Biochemist: A phenylalanine on one of the target's helices sits among several hydrophobic side chains of the starting antibody Fv. The target is a PPPDE domain-containing protein from Nematocida.

Target: MASVQLWVYNIGNDAALEMIRAALGVKIEGIWHTSLYVYEKEYYFMSGIRKDLPGTSPFGAPVKKIDLGDTEVTEKEFAEYLEVINDLYTEGTYHIIRHNCNHFTNEISLRLVNKQVPAYIMDVAKLFEDTPFEVFLSGITPGIQ

Starting Fv: VH: EVQLVESGGGLVQPGGSLRLSCAASGFKVSSYAIHWVRQAPGKGLEWVASILSNIGVTSYADSVKGRFTISADTSKNTAYLQMNSLRAEDTAVYYCARLGRYGLDYWGQGTLVTVSS VL: DIQMTQSPSSLSASVGDRVTITCRASQSIRNQLAWYQQKPGKAPKLLIYSASTLQSGVPSRFSGSRSGTDFTLTISSLQPEDFATYYCQQSKSFPFTFGQGTKVEIK

Backbone model:
């Protein structure tokens, strides 16, 4: 059994949040990046699937760590699974709205513990879907890409 | 009341320079994307440039890249279009417009730029 | 760049007629299309956004629709104040391209 945690990072700055509140007319507390901590490693999607020592990613300190429970999946079985999905999570498949870091985290959370990433994390990208603001998103989420 | 007012248009010789201003009121110019759209006499609309200064994003039409610079001054709540190396084909009415959630919801009255010898 | 091909370039119609204007995108833009109305000597006015949603204050005789990369603006019963030029614009990617415009003349 291995413990699984969701680590949540706020990658939004005050200027970006002000813009979202004003131009989109919505209240927002942050722009979220997530990773999974399991097997004493941190797993996330950034220019491909990453497996790093915990706390070494460029996103600073997490603002929240959420316990997702325990998995019976072994580290070896998980590594084999990541190889199966590797072609789905590449620099070329990344999409800030439809296929981002939180979609990867959601998928592996379902595989390991059958739990979804909380909706408030996933819903931020949906605010921009089918708006002219999609083309500006790289300026709002620095460090993704 | 949301309002945009363009100024700075006029007659200029080819190769010359001109700076247009877009004074905004009723909203913070830094929190919205501001677009410059031009319309040559008797012609259609052409997007020229955009700025979203809170996040440092600018973009330009190929026809003006390297010649025009879009900027904003938050303290004056004003966006600018610096136009250098002007050509006859830059002759147009220049509009500034604010990008709302789904489109350009507020436009200025336009300012005429004429590039002629 | 995404090209927006608008047709017809002009049309004449009588008050009460149903008028249809089309735009075709050169590639998928999903629903990221807006329609603008411009009267002589005036700035453009946003009519429809997200392909089919009416902007506040726009009469219900205006409607928009999408089929794939084909977009349609419809005026169900043309009124004298609808004499104007109409433009579509995509906002999927830079450059934010406009269609060439359709001039609607009231006969």
């Amino acid at each position: 059994m291995a413990s699984v945690q969701l680590w949540v990072y706020n990658i939004g700055n005050d200027a970006a949040l002000e813009m979202i509140r004003a131009a989109l007319g919505v209240k927002i507390e942050g722009i979220w990046h997530t990773s999974l901590y399991v097997y004493e490693k941190e797993y996330y999607f950034m220019s491909g699937i990453r497996k790093d020592l915990p706390g070494t990613s460029p996103f600073g300190a997490p603002v929240k760590k959420i316990d997702l429970g325990d998995t019976e999946v072994t580290e070896k079985e998980f590594a084999e699974y990541l190889e199966v999905i590797n072609d789905l999570y590449t620099e070329g498949t990344y999409h800030i709205i439809r296929h981002n870091c939180n979609h990867f985290t959601n998928e592996i959370s379902l595989r390991l513990v059958n739990k979804q990433v909380p909706a408030y994390i996933m819903d931020v990208a949906k605010l921009f879907e089918d708006t002219p603001f999609e083309v500006f998103l790289s300026g709002i989420t620095p460090g993704i890409q | 009341e949301v309002q945009l007012v363009e100024s700075g248009g006029g007659l200029v010789q080819p190769g010359g320079s001109l700076r247009l201003s877009c004074a905004a009121s009723g909203f913070k110019v830094s929190s919205y994307a501001i677009h410059w759209v031009r319309q040559a006499p008797g012609k259609g609309l052409e997007w020229v440039a955009s700025i979203l200064s809170n996040i440092g994003v600018t973009s330009y039409a190929d026809s003006v890249k390297g010649r025009f610079t879009i900027s904003a001054d938050t303290s004056k709540n004003t966006a600018y279009l610096q136009m250098n190396s002007l050509r006859a084909e830059d002759t147009a009415v220049y509009y500034c417009a604010r990008l709302g959630r789904y489109g350009l919801d507020y436009w200025g009255q336009g300012t005429l730029v004429t590039v002629s010898s | 760049d995404i090209q927006m091909t608008q047709s017809p370039s002009s049309l004449s119609a009588s008050v009460g007629d149903r008028v249809t204007i089309t735009c075709r995108a050169s590639q998928s833009i999903r629903n990221q299309l807006a329609w603008y109305q411009q009267k002589p000597g005036k700035a453009p006015k946003l009519l429809i956004y997200s392909a089919s949603t009416l902007q506040s204050g726009v009469p219900s005789r205006f409607s928009g629709s999408r089929s794939g990369t084909d977009f349609t603006l419809t005026i169900s019963s043309l009124q004298p104040e609808d004499f104007a030029t109409y433009y579509c614009q995509q906002s999927k990617s830079f450059p934010f391209t406009f269609g060439q415009g359709t001039k609607v003349e009231i006969k």

Structural biologist: That is F136. Numbering is sequential along each chain; binder residues carry VH or VL, and the rest are the target's. All structures and binding effects here are computed, not measured.

Biochemist: What happens with VH Y32→A, VH L99→N and VL F94→Y?

Structural biologist: VH Y32 lies against A22 and A23, hydrogen-bonding to the A22 backbone. VH L99 covers P132 and F133, and VL F94 covers V135 and F136. Predicted affinity decreases sharply, with no reliable pose. Lost hydrophobic packing is a plausible cause.

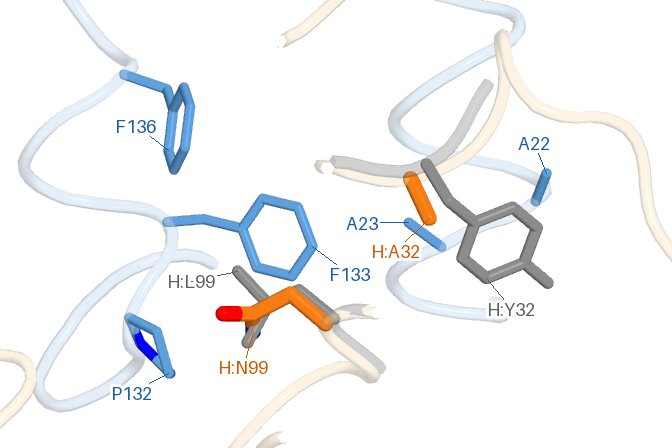
VH L99→N and Y32→A, overlaid on the parent pose near A22, A23, P132 and F133, with old side chains gray, new ones orange and target residues blue. Each close-up shows one of several predicted models, with close polar atoms joined by dashes; the text goes by what most predictions agree on, which may be fewer bonds.

Biochemist: And VH L52→I, L99→V and G100→K?

Structural biologist: VH L52 meets M19, F133 and F136, VH L99 meets P132 and F133, and VH G100 grazes A23 and F133. This mutant is a far poorer predicted binder and cannot be placed confidently. Lysine may not fit where glycine does.

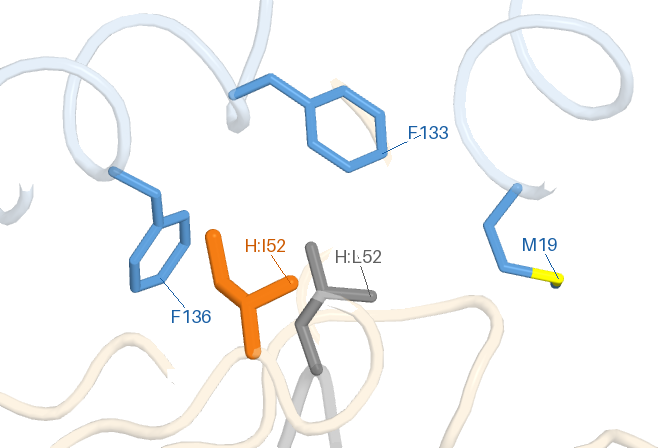
VH L52→I beside M19, F133 and F136.

Biochemist: Suppose VH L99→V comes with VH Y32→S.

Structural biologist: Those alter the contacts with P132 and F133, and with A22 and A23, respectively. The predicted effect is strongly negative, and the pose is uncertain. Both side chains shrink, perhaps leaving gaps.

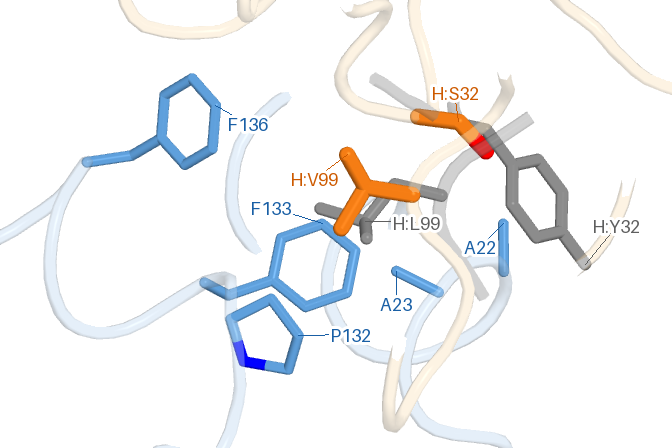
VH L99→V and Y32→S near A22, A23, P132 and F133.

Biochemist: What about VH S31→D, VH R101→K and VL Q32→L?

Structural biologist: VH S31 brushes E18, M19, A22 and A23. VH R101 touches L24 and hydrogen-bonds to its backbone; VL Q32 touches D130 and bonds to the T131 backbone. Predicted affinity increases, so this becomes the parent sequence.

Both hydrogen bonds go, but VH K101 rests on L24 and T131, and VL L32 on D130 and T131. VH D31 packs against E18, M19 and A22, despite sharing E18's charge. Elsewhere, VH S50 and VL F96 reach F136 and VL R30 gains a salt bridge to E134, while VH K28 loses its bridge to E18 and VH I55 leaves A16 and I140. Closer packing may outweigh the losses, though no single swap can be credited.

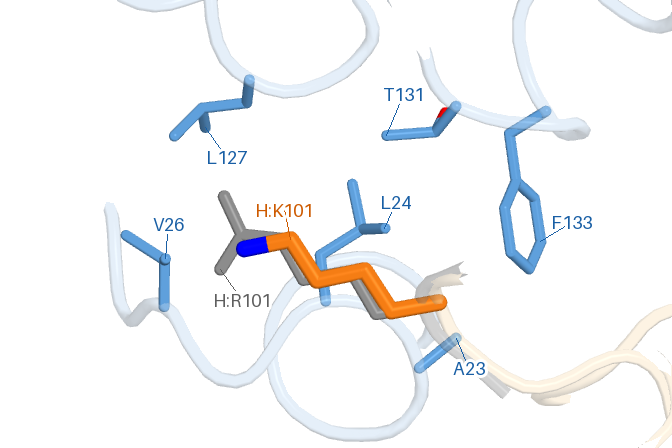
VH R101→K with L24, T131 and F133.

Biochemist: From there, VH K101→V, VL L32→W and VL F94→D?

Structural biologist: In that order, the old residues contact L24 and T131, D130 and T131, and V135 and F136. Predicted affinity decreases steeply, and no convincing pose emerges. Aspartate probably suits that nonpolar patch badly, and tryptophan may be too large.

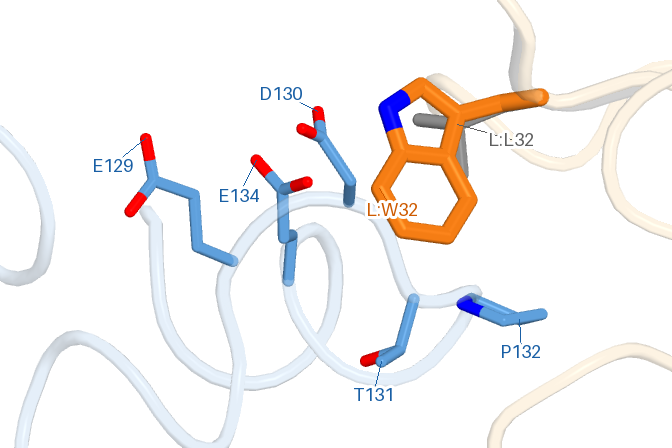
VL L32→W, overlaid on the parent pose near D130, T131 and E134.

Biochemist: How about VH N54→Y, L99→V and Y102→W?

Structural biologist: VH N54 touches A15 and hydrogen-bonds to its backbone, VH L99 now spans P132, F133 and F136, and VH Y102 skims P132. The mutant is a much poorer predicted binder, without a dependable pose. The recurring valine is suspect, but so are the larger aromatics.

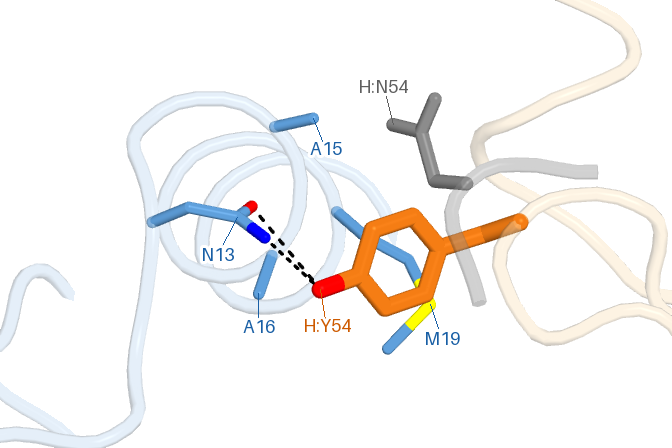
VH N54→Y near A15, A16 and M19.

Biochemist: And VH L99→F with VL S91→Q?

Structural biologist: Both old residues rest on P132, the leucine also on F133 and F136. The predicted effect is heavily negative, leaving the placement unclear. Two larger side chains may crowd the proline.

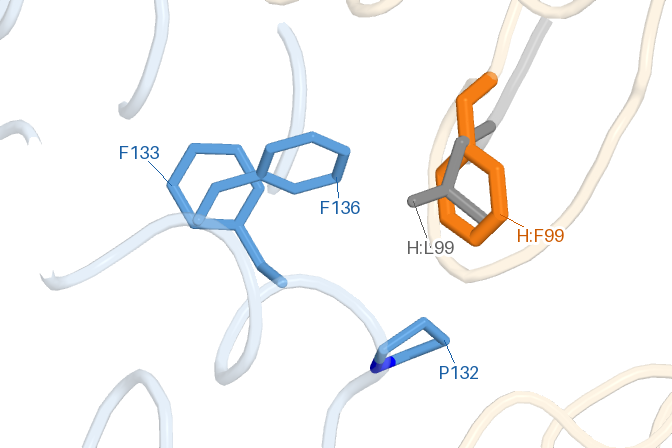
VH L99→F beside P132, F133 and F136.

Biochemist: What do VH L99→A, VH K101→L and VL L32→V do?

Structural biologist: Between them, the old residues cover L24, D130 through F133, and F136. Predicted affinity decreases greatly, with no trustworthy pose. Shorter side chains may fail to reach that surface.

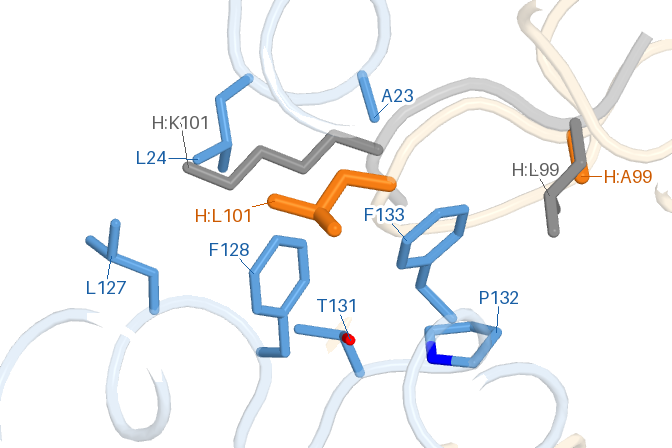
VH K101→L and L99→A near L24, T131, P132 and F133.

Biochemist: Take VH Y32→R with VH S50→G.

Structural biologist: The tyrosine holds A22 and A23, and the serine touches F136. The result is a far poorer predicted binder. VH R32 keeps the backbone hydrogen bond and the A23 contact but stops packing on A22. VH G50 has no stable contact, and VL F96 loses F136, though VH H35 gains it. The hydrogen bond seems unable to make up for thinner packing.

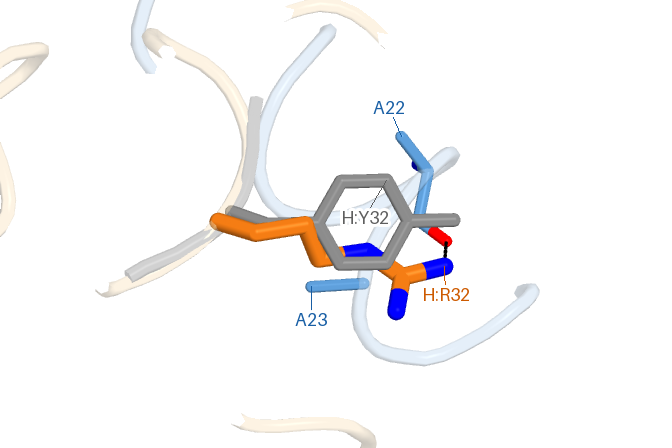
VH Y32→R beside A22 and A23.

Biochemist: What about VH Y32→F and N54→A?

Structural biologist: The old residues touch and hydrogen-bond to A22 and A15, respectively, and the tyrosine also covers A23. The predicted effect is positive, making this the parent sequence. Both bonds vanish, yet VH F32 still covers A22 and A23, VH A54 meets A15 and M19, and VH I55 regains I140. This alanine-rich helix apparently suits nonpolar partners, although the two swaps cannot be separated.

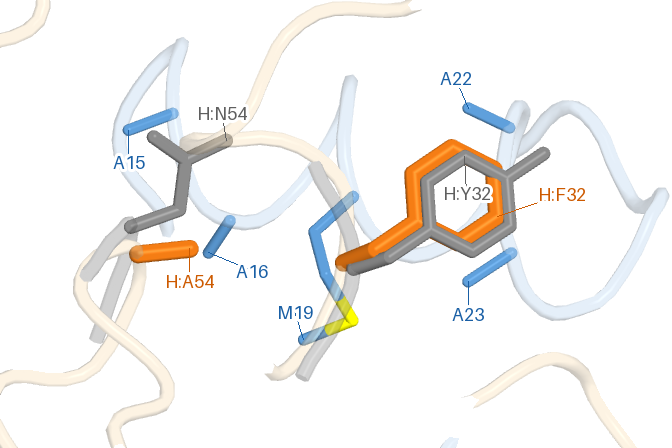
VH N54→A and Y32→F along A15, M19, A22 and A23.

Biochemist: On that background, VH F32→S, L99→Y and K101→R?

Structural biologist: VH F32 sits on A22 and A23, VH L99 on P132, F133 and F136, and VH K101 on L24 and T131. Predicted affinity decreases drastically, and the pose is unresolved. Arginine is tolerated in the starting Fv, so the other swaps seem likelier causes.

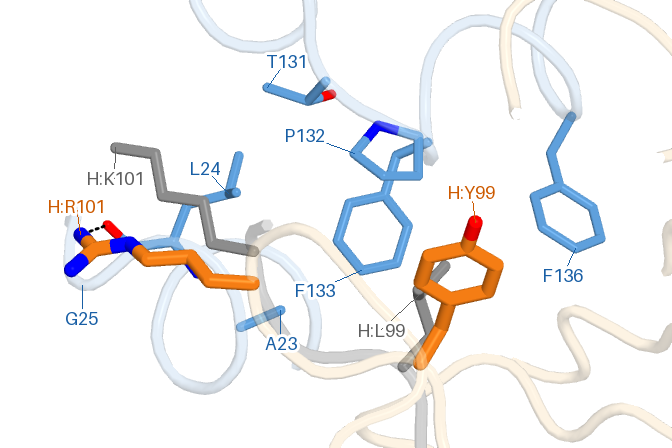
VH K101→R and L99→Y near L24, T131, P132 and F133.

Biochemist: And VH D31→L, VH F32→Y and VL L32→F?

Structural biologist: VH D31 touches A22 near the like-charged E18, VH F32 covers A22 and A23, and VL L32 meets D130 and T131. This is a much poorer predicted binder. VH L31 contacts E18, M19 and A22, VH Y32 restores the hydrogen bond, and VL F32 adds E134. However, VH K101 loses T131 and VL F96 loses F136. These contacts do not readily explain so large a drop.

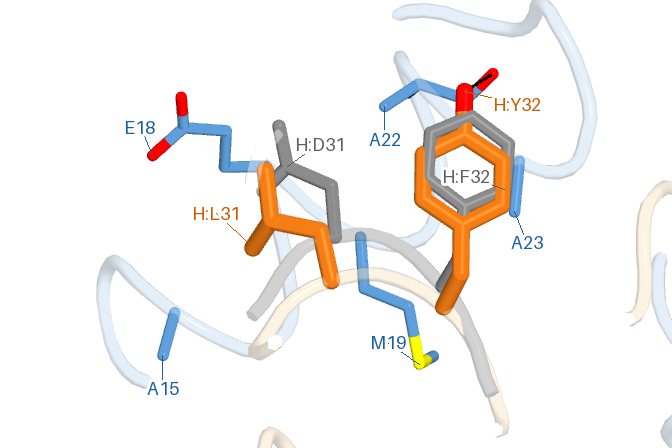
VH D31→L and F32→Y beside E18, M19, A22 and A23.

Biochemist: What of VL S93→K, F94→T and F96→H?

Structural biologist: The serine only grazes V135, while both phenylalanines lie against V135 and F136. Predicted affinity decreases. VL K93 and T94 merely brush V135, VL H96 still packs there, and none reaches F136. Uncovering that ring is the likely cost.

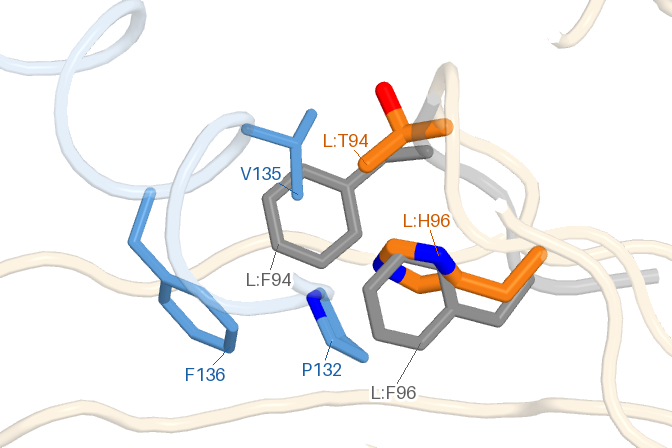
VL F96→H and F94→T near P132, V135 and F136.

Biochemist: And VH I51→E, VL L32→F and VL F94→Y?

Structural biologist: VH I51 skims F136, VL L32 contacts D130 and T131, and VL F94 contacts V135 and F136. The predicted effect is strongly negative, with no credible pose. Glutamate may disturb the loop beside F136, but both VL swaps also appear in other poor mutants.

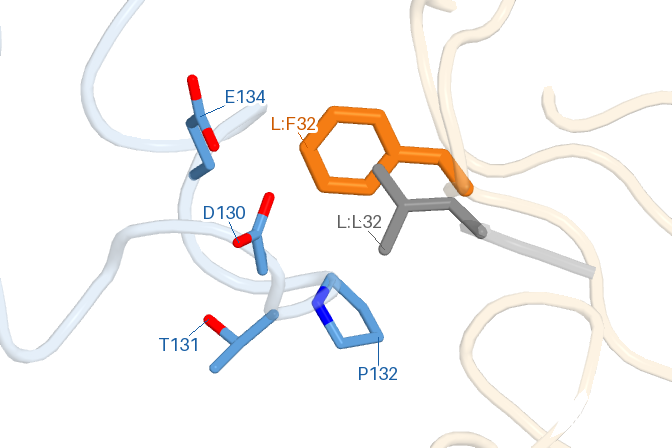
VL L32→F near D130, T131 and E134.

Biochemist: Which sequence comes out best overall?

Structural biologist: The one carrying VH S31→D, Y32→F, N54→A and R101→K with VL Q32→L. It is a far better predicted binder than the start, though its modelled interface is only moderately certain.

Final Fv: VH: EVQLVESGGGLVQPGGSLRLSCAASGFKVSDFAIHWVRQAPGKGLEWVASILSAIGVTSYADSVKGRFTISADTSKNTAYLQMNSLRAEDTAVYYCARLGKYGLDYWGQGTLVTVSS VL: DIQMTQSPSSLSASVGDRVTITCRASQSIRNLLAWYQQKPGKAPKLLIYSASTLQSGVPSRFSGSRSGTDFTLTISSLQPEDFATYYCQQSKSFPFTFGQGTKVEIK

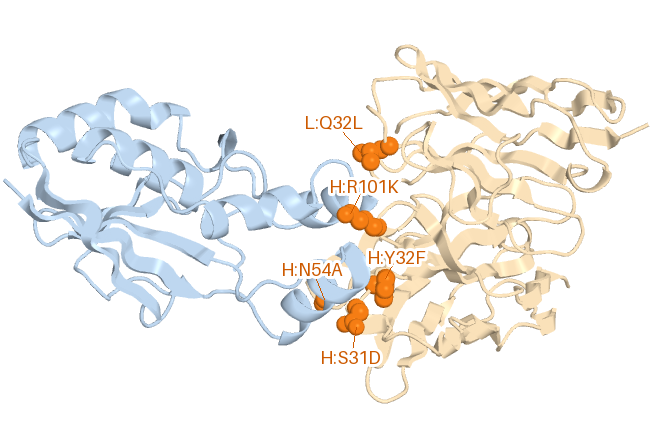
The final complex, with the target pale blue, the binder pale orange and side chains that differ from the start as orange spheres.

Biochemist: So what does this target want?

Structural biologist: The predictions favor a close hydrophobic fit around P132, F133, V135 and F136, supplied by leucines at VH 52 and 99 and phenylalanines at VL 94 and 96. Along A15 to A23, they favor alanine at VH 54 and phenylalanine at VH 32, even at the cost of backbone hydrogen bonds. At the rim, VH K101 and VL L32 flank T131, while VL R30 pairs with D130 and E134.

They argue against replacing VH L99, losing the ring at VH 32, putting an aromatic at VL 32, or making VL 94 and 96 more polar. Since swaps always come in groups, each single-position preference remains an inference.